# Substitutions in a minibinder against an Acidimicrobiia polysaccharide deacetylase family protein

A loop tyrosine is the landmark of this site on a polysaccharide deacetylase family protein from Acidimicrobiia. It shares the surface with a histidine, a tryptophan, a pair of arginines and an acidic patch.

Target, possibly a single domain: MYLTFDDGPHPVYTPQVLEVLSRHGARGTFFVIGSLAEQYPGIIQRINAEGHTVANHTWNHEALAGLPQEVFDDTVGRTQELLGARAASCLRPPYGSIDAFTRDWAAHHGLDIALWDVDPADWRRPPAAEIAQHIVDHARDGAVVLLHDGGGDRTQTVLALEAALQPLVASGFRFEPLCR

Starting minibinder, 73 residues: QDPEARLRRQRREFRARHGDYAREALRALGHDPDALDEEEFAIYAFTALGVAARRTGNPVYAEAHDELFEIVP

A model of the two together, with the target as the first chain:
């Protein structure tokens, strides 16, 4: 399975997610907001050092479909340049918002577009047990799980991650980075 | 403790404080604010406010952008 985390790095929640992943021998992919990655470069370094991957989630979480080209370059291009050699070769468009230009730009720059299969809607802050149950109920080989480690209060996400990983690891699921 | 009621309340409060700035930013990016439903408005306004903040340097757009961050997907 692939655990993915949007909207980080966050100074509180990203370290908490990393600790849960480490306890369970799980690795994931973090789609980071460029402005936050610029603010917290030490957290980006830790993500890579602990065997996870970091990838592009635009500079300020822009919906990409229909953007003027210069705005697109300033958000997606700027983030890719900031991350440099630390970035995996993938882009997750915020909201899944893509158009033909987004696809062509990504292909030209050697980036895969990474969407998701399992969306527990953790950003809405439902009870942690509901988030965890949704992950467990939809668990399968190759499933891409959308979670968030930034963009608001992620207490429920961190608790749900712990609650879901315990039974999934016990069942023999492995968790590797989605992108390289 | 109803996530949907909380989200609806937060979106109403945002529109009361920043709705005019959000509509201005949306128009500047080529959107018609009146053609968007409530969720579309929040999503596209978030992008438009961020763009407006970068283009103008006016802190009112950055403040509005920061307040929307917790209430978009």
């Amino acid at each position: 399975m692939y655990l993915t985390f949007d909207d980080g790095p966050h100074p509180v929640y990203t370290p908490q997610v990393l600790e849960v992943l480490s306890r369970h021998g799980a690795r994931g992919t973090f789609f980071v907001i460029g402005s936050l990655a610029e603010q917290y470069p030490g957290i980006i370094q830790r993500i890579n050092a602990e065997g996870h991957t970091v990838a592009n989630h635009t500079w300020n979480h822009e919906a990409l479909a229909g953007l003027p080209q210069e705005v697109f370059d300033d958000t997606v291009g700027r983030t890719q340049e900031l991350l440099g050699a630390r970035a995996a070769s993938c882009l997750r468009p915020p909201y899944g918002s893509i158009d033909a230009f987004t696809r062509d730009w990504a292909a030209h720059h050697g980036l895969d577009i990474a969407l998701w299969d399992v969306d527990p809607a953790d950003w809405r802050r439902p009870p942690a047990a509901e988030i965890a149950q949704h992950i467990v109920d939809h668990a399968r080989d190759g499933a891409v799980v959308l979670l968030h480690d930034g963009g608001g209060d992620r207490t429920q996400t961190v608790l749900a991650l712990e609650a879901a990983l315990q039974p999934l690891v016990a069942s023999g699921f492995r968790f590797e980075p989605l992108c390289r | 403790q109803d996530p949907e009621a909380r989200l609806r309340r937060q979106r109403r409060e945002f529109r009361a404080r920043h709705g005019d700035y959000a509509r201005e930013a949306l128009r500047a990016l080529g959107h018609d604010p009146d053609a968007l439903d409530e969720e579309e408005f929040a999503i596209y306004a978030f992008t438009a406010l961020g763009v407006a903040a970068r283009r103008t340097g006016n802190p009112v757009y950055a403040e509005a952008h920061d307040e929307l961050f917790e209430i978009v997907p």

All structures and effects on binding here are computed with a model, not measured.

The binder's first helix lies against target Trp123, Arg124 and Arg125. Its second runs past target Tyr95 and His61 to the acidic Glu62 and Asp74, while its third helix and tail reach target Gly151, Tyr95 and Trp123. Each variant is made from, and compared with, the working design, meaning the best so far.

## Aspartate in place of Glu4, tyrosine in place of Pro73

Binder Glu4, in the first helix, forms a salt bridge with target Arg124, and the terminal Pro73 rests on target Tyr95 and Trp123. The variant is a far poorer predicted binder, with no reliable placement on the target. A shortened acid or an oversized terminal ring could be responsible.

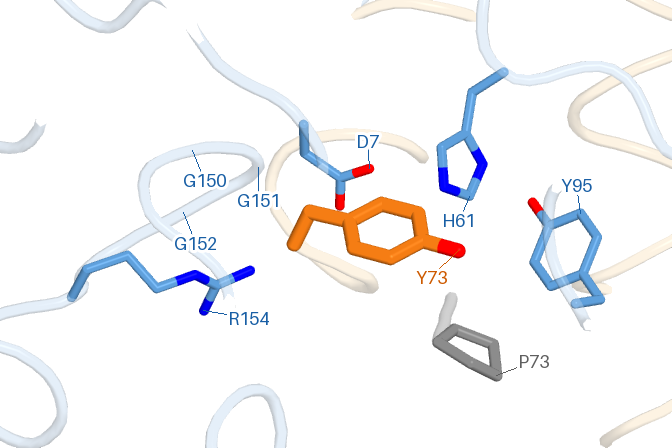
Tyrosine in place of Pro73, overlaid on the earlier pose near target His61 and Tyr95, with the old side chain gray, the new one orange and target residues blue. Throughout, dashed lines are the polar contacts of just the one model drawn; the description keeps to bonds found in a majority of the models.

## Phenylalanine in place of Pro73

Here only the proline against target Tyr95 and Trp123 changes. The result is a poorer predicted binder whose pose is uncertain. Together with the tyrosine variant, this suggests that a large aromatic fits badly here.

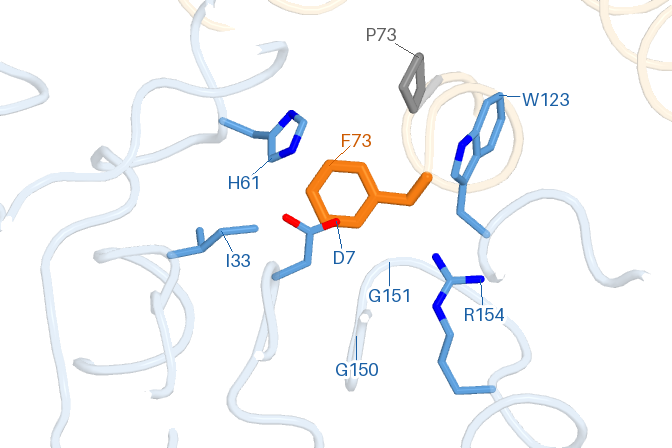
Phenylalanine in place of Pro73, overlaid on the earlier pose near target His61 and Trp123.

## Leucine in place of His31, alanine in place of Ile43 and Arg54, serine in place of Thr47

Binder His31 sits in a loop without a lasting partner. Along the second helix, Ile43 meets target Tyr95, Thr47 hydrogen-bonds to the backbone of target Ala63, and Arg54 pairs with target Glu62 and Asp74. This is a much poorer predicted binder, lacking a dependable pose. Trimming three contacting side chains probably removes too much interface.

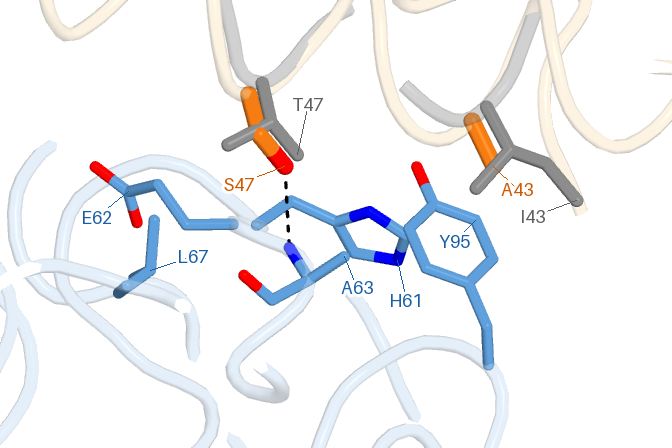
Serine in place of Thr47 and alanine in place of Ile43, with target Glu62, Ala63 and Tyr95.

## Tyrosine in place of Glu4, glutamine in place of Glu39 and Glu70, histidine in place of Arg54

Binder Glu4 and Glu39 pair with target Arg124, Arg54 with the acidic patch, and binder Glu70 touches target Gly152. A far poorer predicted binder results, and it cannot be placed with confidence. Lost charge pairing is a plausible cause, though no single substitution can be blamed.

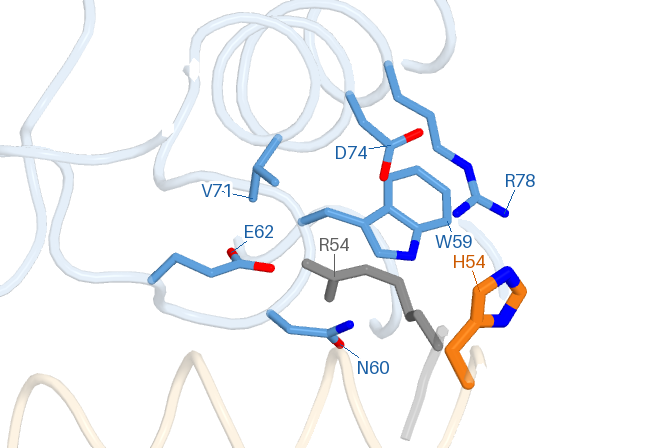
Histidine in place of Arg54, with target Glu62 and Asp74.

## Valine in place of Pro73

A small branched side chain replaces the ring lying on target Tyr95 and Trp123. This variant is a better predicted binder and becomes the working design. Val73 settles against target His61, and the backbone of binder Val72 gains a hydrogen bond to target Tyr95. A freer tail may allow this shift, apparently outweighing lost contacts with target Asn60 and Ile33 and the loss of binder Glu39's salt bridge.

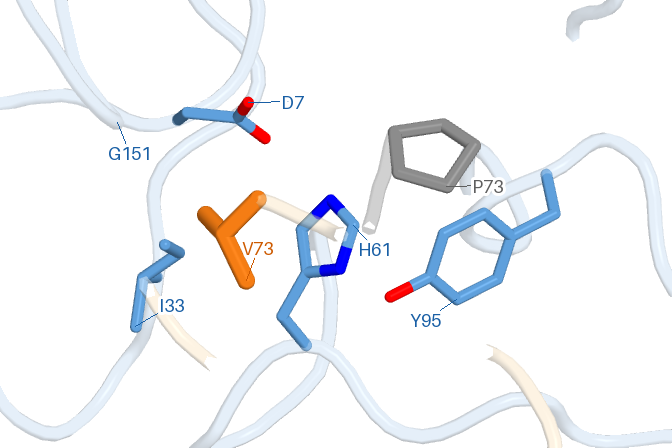
Valine in place of Pro73 near target His61 and Tyr95, with the old binder overlaid on the new pose.

## Isoleucine in place of Phe46 and Val72, tyrosine in place of Phe69, serine in place of Val73

Binder Phe46 and Val73 both contact target His61, while Phe69 touches target Gly151 and Val72 meets target Tyr95. The combination is a much poorer predicted binder with no trustworthy pose. Adding hydroxyls at nonpolar contacts may contribute, as may either isoleucine.

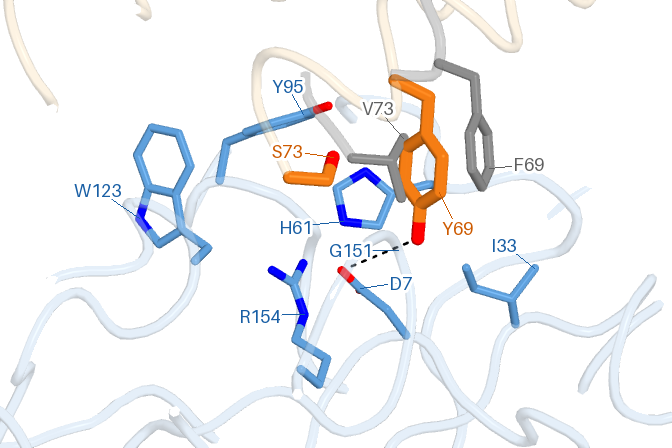
Serine in place of Val73 and tyrosine in place of Phe69, with target His61, Tyr95 and Gly151.

## Alanine in place of Gly50

Gly50, in the binder's second helix, makes no persistent target contact. Adding a methyl group gives a far poorer predicted binder, with no settled pose. The contacts do not explain this, though the surrounding side chains in this design may leave little room.

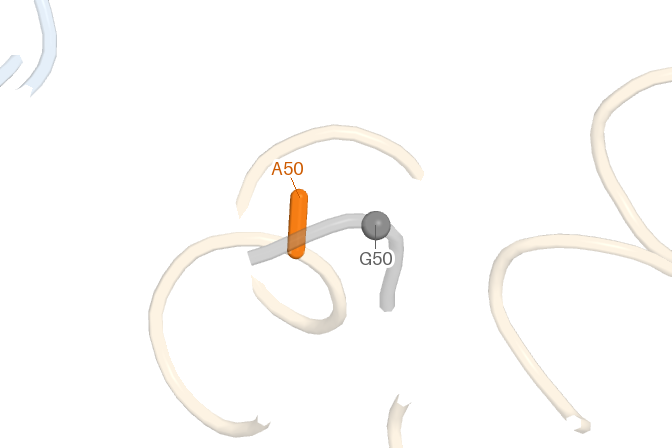
Alanine in place of Gly50, with no target residue close enough to draw.

## Leucine in place of Ala64

Ala64, in the binder's third helix, also lacks a regular target partner. With leucine, the design is a much poorer predicted binder. Leu64 gains no contact, while binder Phe69 and Val72 lose their packing against target Gly151 and Tyr95, suggesting an indirect shift of helix and tail.

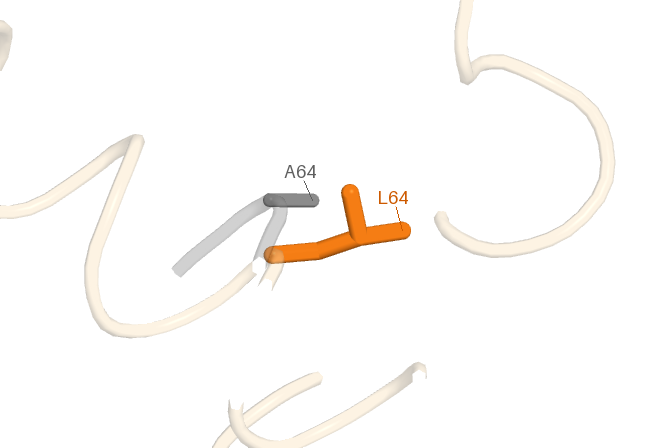
Leucine in place of Ala64, with no target residue in drawing range.

## Glutamate in place of Arg6, proline in place of Val73

Binder Arg6 sits near the similarly charged target Arg125, and Val73 touches target His61. The pair makes a far poorer predicted binder. Glu6 finds no stable partner. Pro73 takes over the backbone hydrogen bond to target Tyr95, but packing on target Trp123 and Gly151 disappears despite gains elsewhere. Relieving repulsion seems insufficient to offset the valine's removal here.

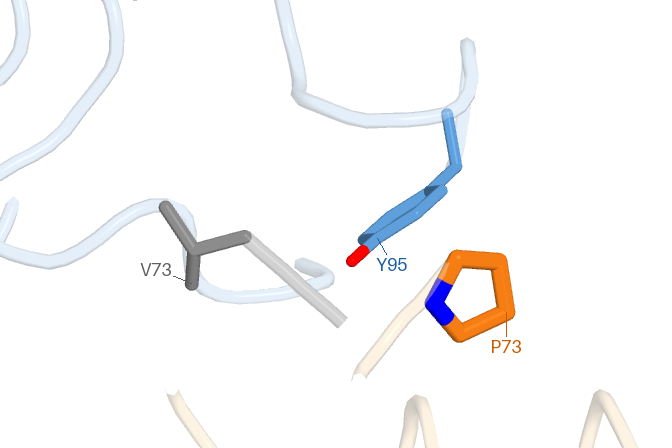
Proline in place of Val73 beside target Tyr95, with the old binder overlaid on the new pose.

## Alanine in place of Ile43 and Arg54, isoleucine in place of Phe46, proline in place of Val73

Binder Ile43 contacts target Tyr95, Phe46 and Val73 share target His61, and Arg54 pairs with target Asp74. This variant is a much poorer predicted binder, and its docking is uncertain. Stripping side chains from the second helix is again a likely contributor.

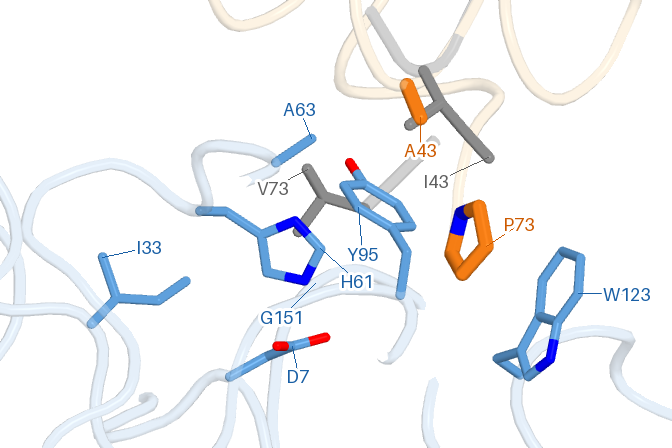
Proline in place of Val73 and alanine in place of Ile43, overlaid on the earlier pose near target His61 and Tyr95.

## Valine in place of His31

This binder loop histidine only grazes target Ala65. Valine yields a far poorer predicted binder and holds no target contact. So faint an interaction hardly explains the drop; perhaps the loop's shape disfavors a beta-branched residue.

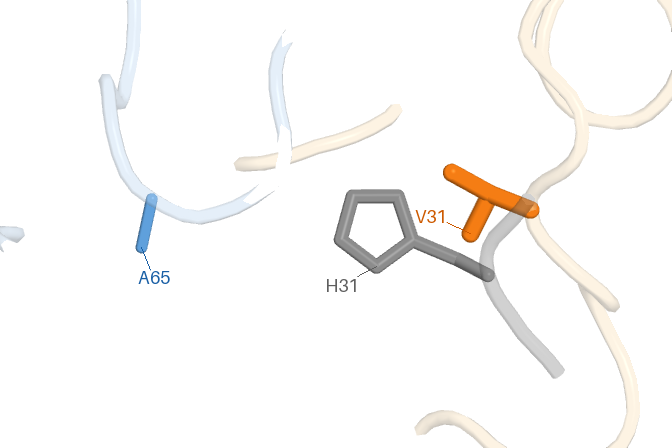
Valine in place of His31, near target Ala65.

## Leucine in place of Phe46, proline in place of Val73

Both outgoing binder residues lean on target His61. The variant is a better predicted binder, and both substitutions carry forward. Leu46 keeps that contact, Pro73 returns to target Tyr95 and Trp123, and binder His65 hydrogen-bonds to the backbone of target Asn60, although packing on target Pro68 and Val71 is lost.

Leu46 is now the only difference from the starting design, so it earns the gain over that sequence. A smaller, still hydrophobic side chain probably fits more comfortably against the histidine.

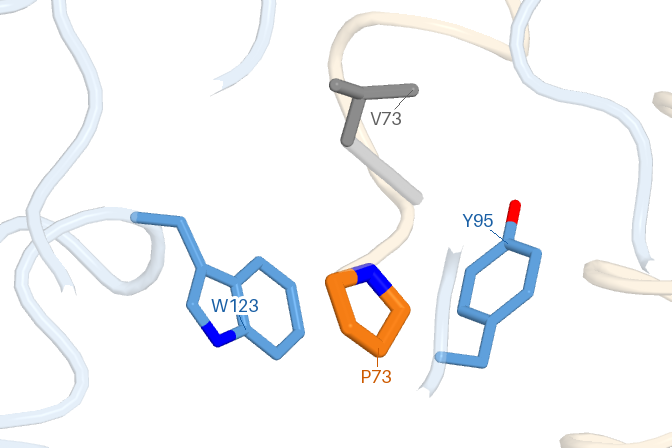
Proline in place of Val73 near target Tyr95 and Trp123, with the old binder overlaid on the new pose.

## Threonine in place of Glu4, lysine in place of Arg54

Binder Glu4 pairs with target Arg124, while Arg54 lies against target Trp59 and bridges target Glu62 and Asp74. The outcome is a poorer predicted binder. Thr4 merely brushes the arginine, and Lys54 retains only the Asp74 bridge. Either lost salt bridge could matter; lysine's compact amine spans two acids less readily than arginine's broad guanidinium.

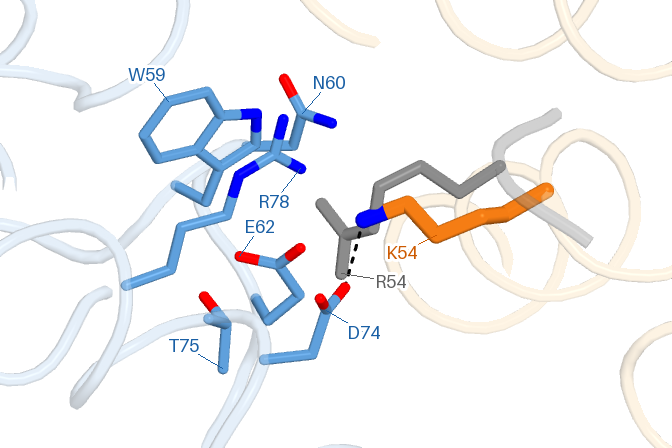
Lysine in place of Arg54, with target Trp59, Glu62 and Asp74.

## Methionine in place of Leu29

Leu29, in the binder's first helix, has no consistent target contact in the working design. Methionine makes a comparable predicted binder and is not kept. It just skims target Leu67, presumably too lightly to matter.

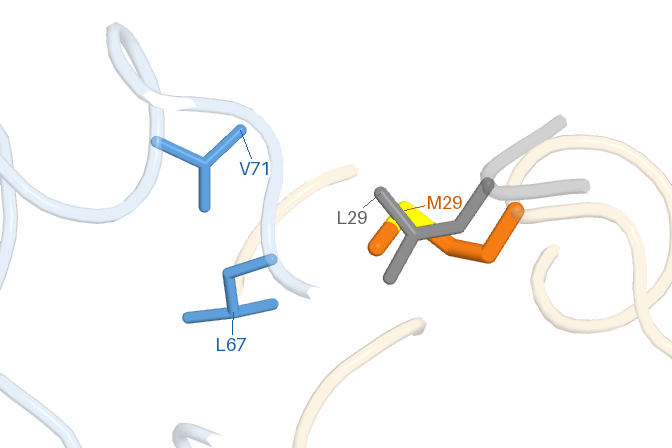
Methionine in place of Leu29, near target Leu67 and Val71.

## Glutamate in place of Arg6, alanine in place of Gly50, leucine in place of Ala62 and Ala64

Binder Arg6 hydrogen-bonds to the backbone of target Arg124 but presses against the positive Arg125; the other three have no steady partners on the target. Together the substitutions give a better predicted binder, which becomes the working design. Ala50 nestles against target Asn60 and Glu62, binder Leu62 lightly touches that asparagine, and Glu6 and Leu64 make no lasting contact. Binder Val51 regains target Val71.

Ala50 and Leu64 were each strongly unfavorable alone, as was Glu6 alongside Pro73, but those designs all carried Phe46. Leu46 or the combined substitutions may let the helices pack differently, and no single change can take the credit.

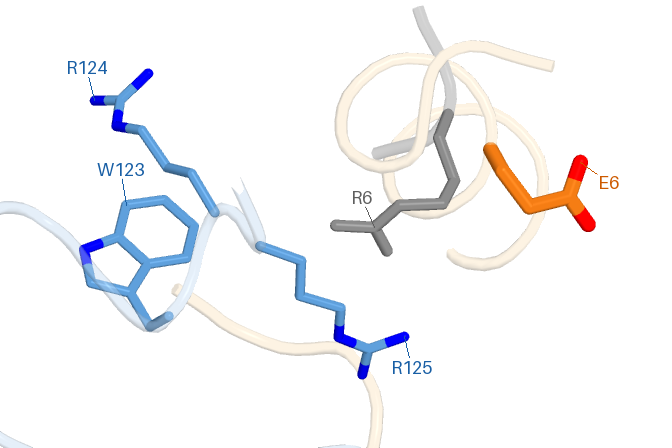
Glutamate in place of Arg6, with target Trp123, Arg124 and Arg125.

## Tyrosine in place of Glu4 and Leu46, alanine in place of Leu29, arginine in place of Glu70

Binder Glu4 pairs with target Arg124, Leu29 grazes target Pro68, Leu46 meets target His61, and binder Glu70's backbone hydrogen-bonds to target Arg125. This is a far poorer predicted binder, without a credible pose. Renewed bulk at position 46 and a less acidic surface facing the arginines are both plausible causes.

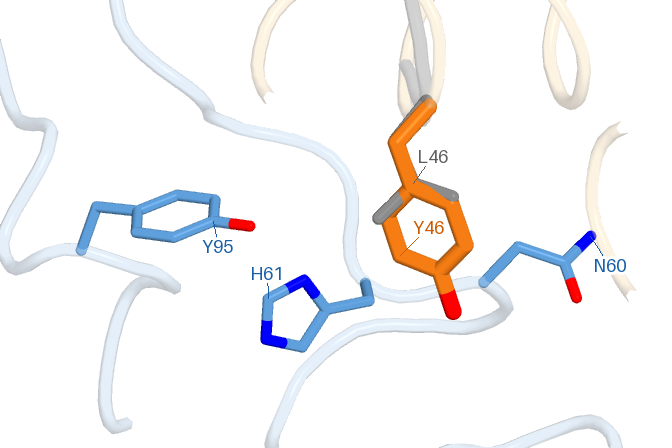
Tyrosine in place of Leu46, overlaid on the earlier pose near target Asn60, His61 and Tyr95.

## Aspartate in place of Glu70

Glu70, in the binder's third helix, holds target Arg125 through its backbone. The shorter acid is about as good a predicted binder, so the working design stays unchanged. Asp70 keeps that bond and touches target Gly151 and Gly152, while binder Ala50 loses target Asn60. Preserving the charge and backbone contact probably explains the tolerance.

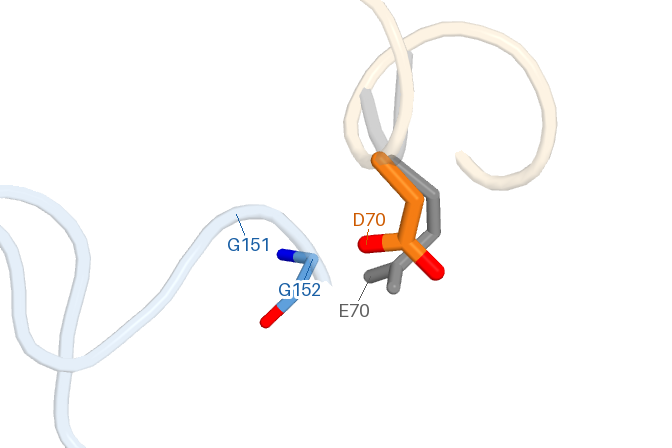
Aspartate in place of Glu70, beside target Gly151 and Gly152.

## What this target wants from a binder

The best design has glutamate in place of Arg6, alanine in place of Gly50, and leucine in place of Phe46, Ala62 and Ala64. It is a far better predicted binder than the start, with a confidently modelled interface.

Final sequence: QDPEAELRRQRREFRARHGDYAREALRALGHDPDALDEEEFAIYALTALAVAARRTGNPVYLELHDELFEIVP

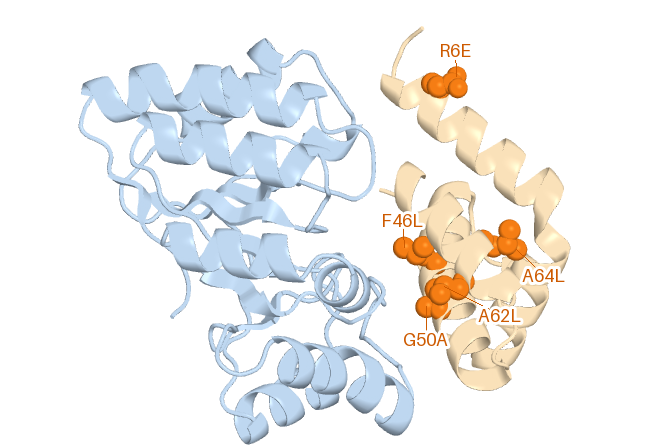
The final complex, with the target pale blue, the binder pale orange and side chains that differ from the start as orange spheres.

The predictions favor a middle of modest-sized side chains: binder Ile43 on target Tyr95, Leu46 on target His61, Val51 on target Val71, and Thr47 hydrogen-bonded to the backbone of target Ala63. Complementary charges flank it, with an acid at binder position 4 for target Arg124, and arginines at 54 and 55 for target Asp74 and Glu70. Binder His65 engages target Asn60, and Phe69 covers target Asp7, His61 and Gly151. Apart from Leu46, these preferences rest on modelled contacts or grouped substitutions.

At binder position 73, the predictions favor a compact nonpolar residue, proline or valine, over an aromatic. They disfavor valine at 31 and variants that strip the second helix or remove the flanking salt bridges. Alanine at 50 and leucine at 64 succeed only as part of a group in the Leu46 background, so such packing changes are best judged together with their neighbors.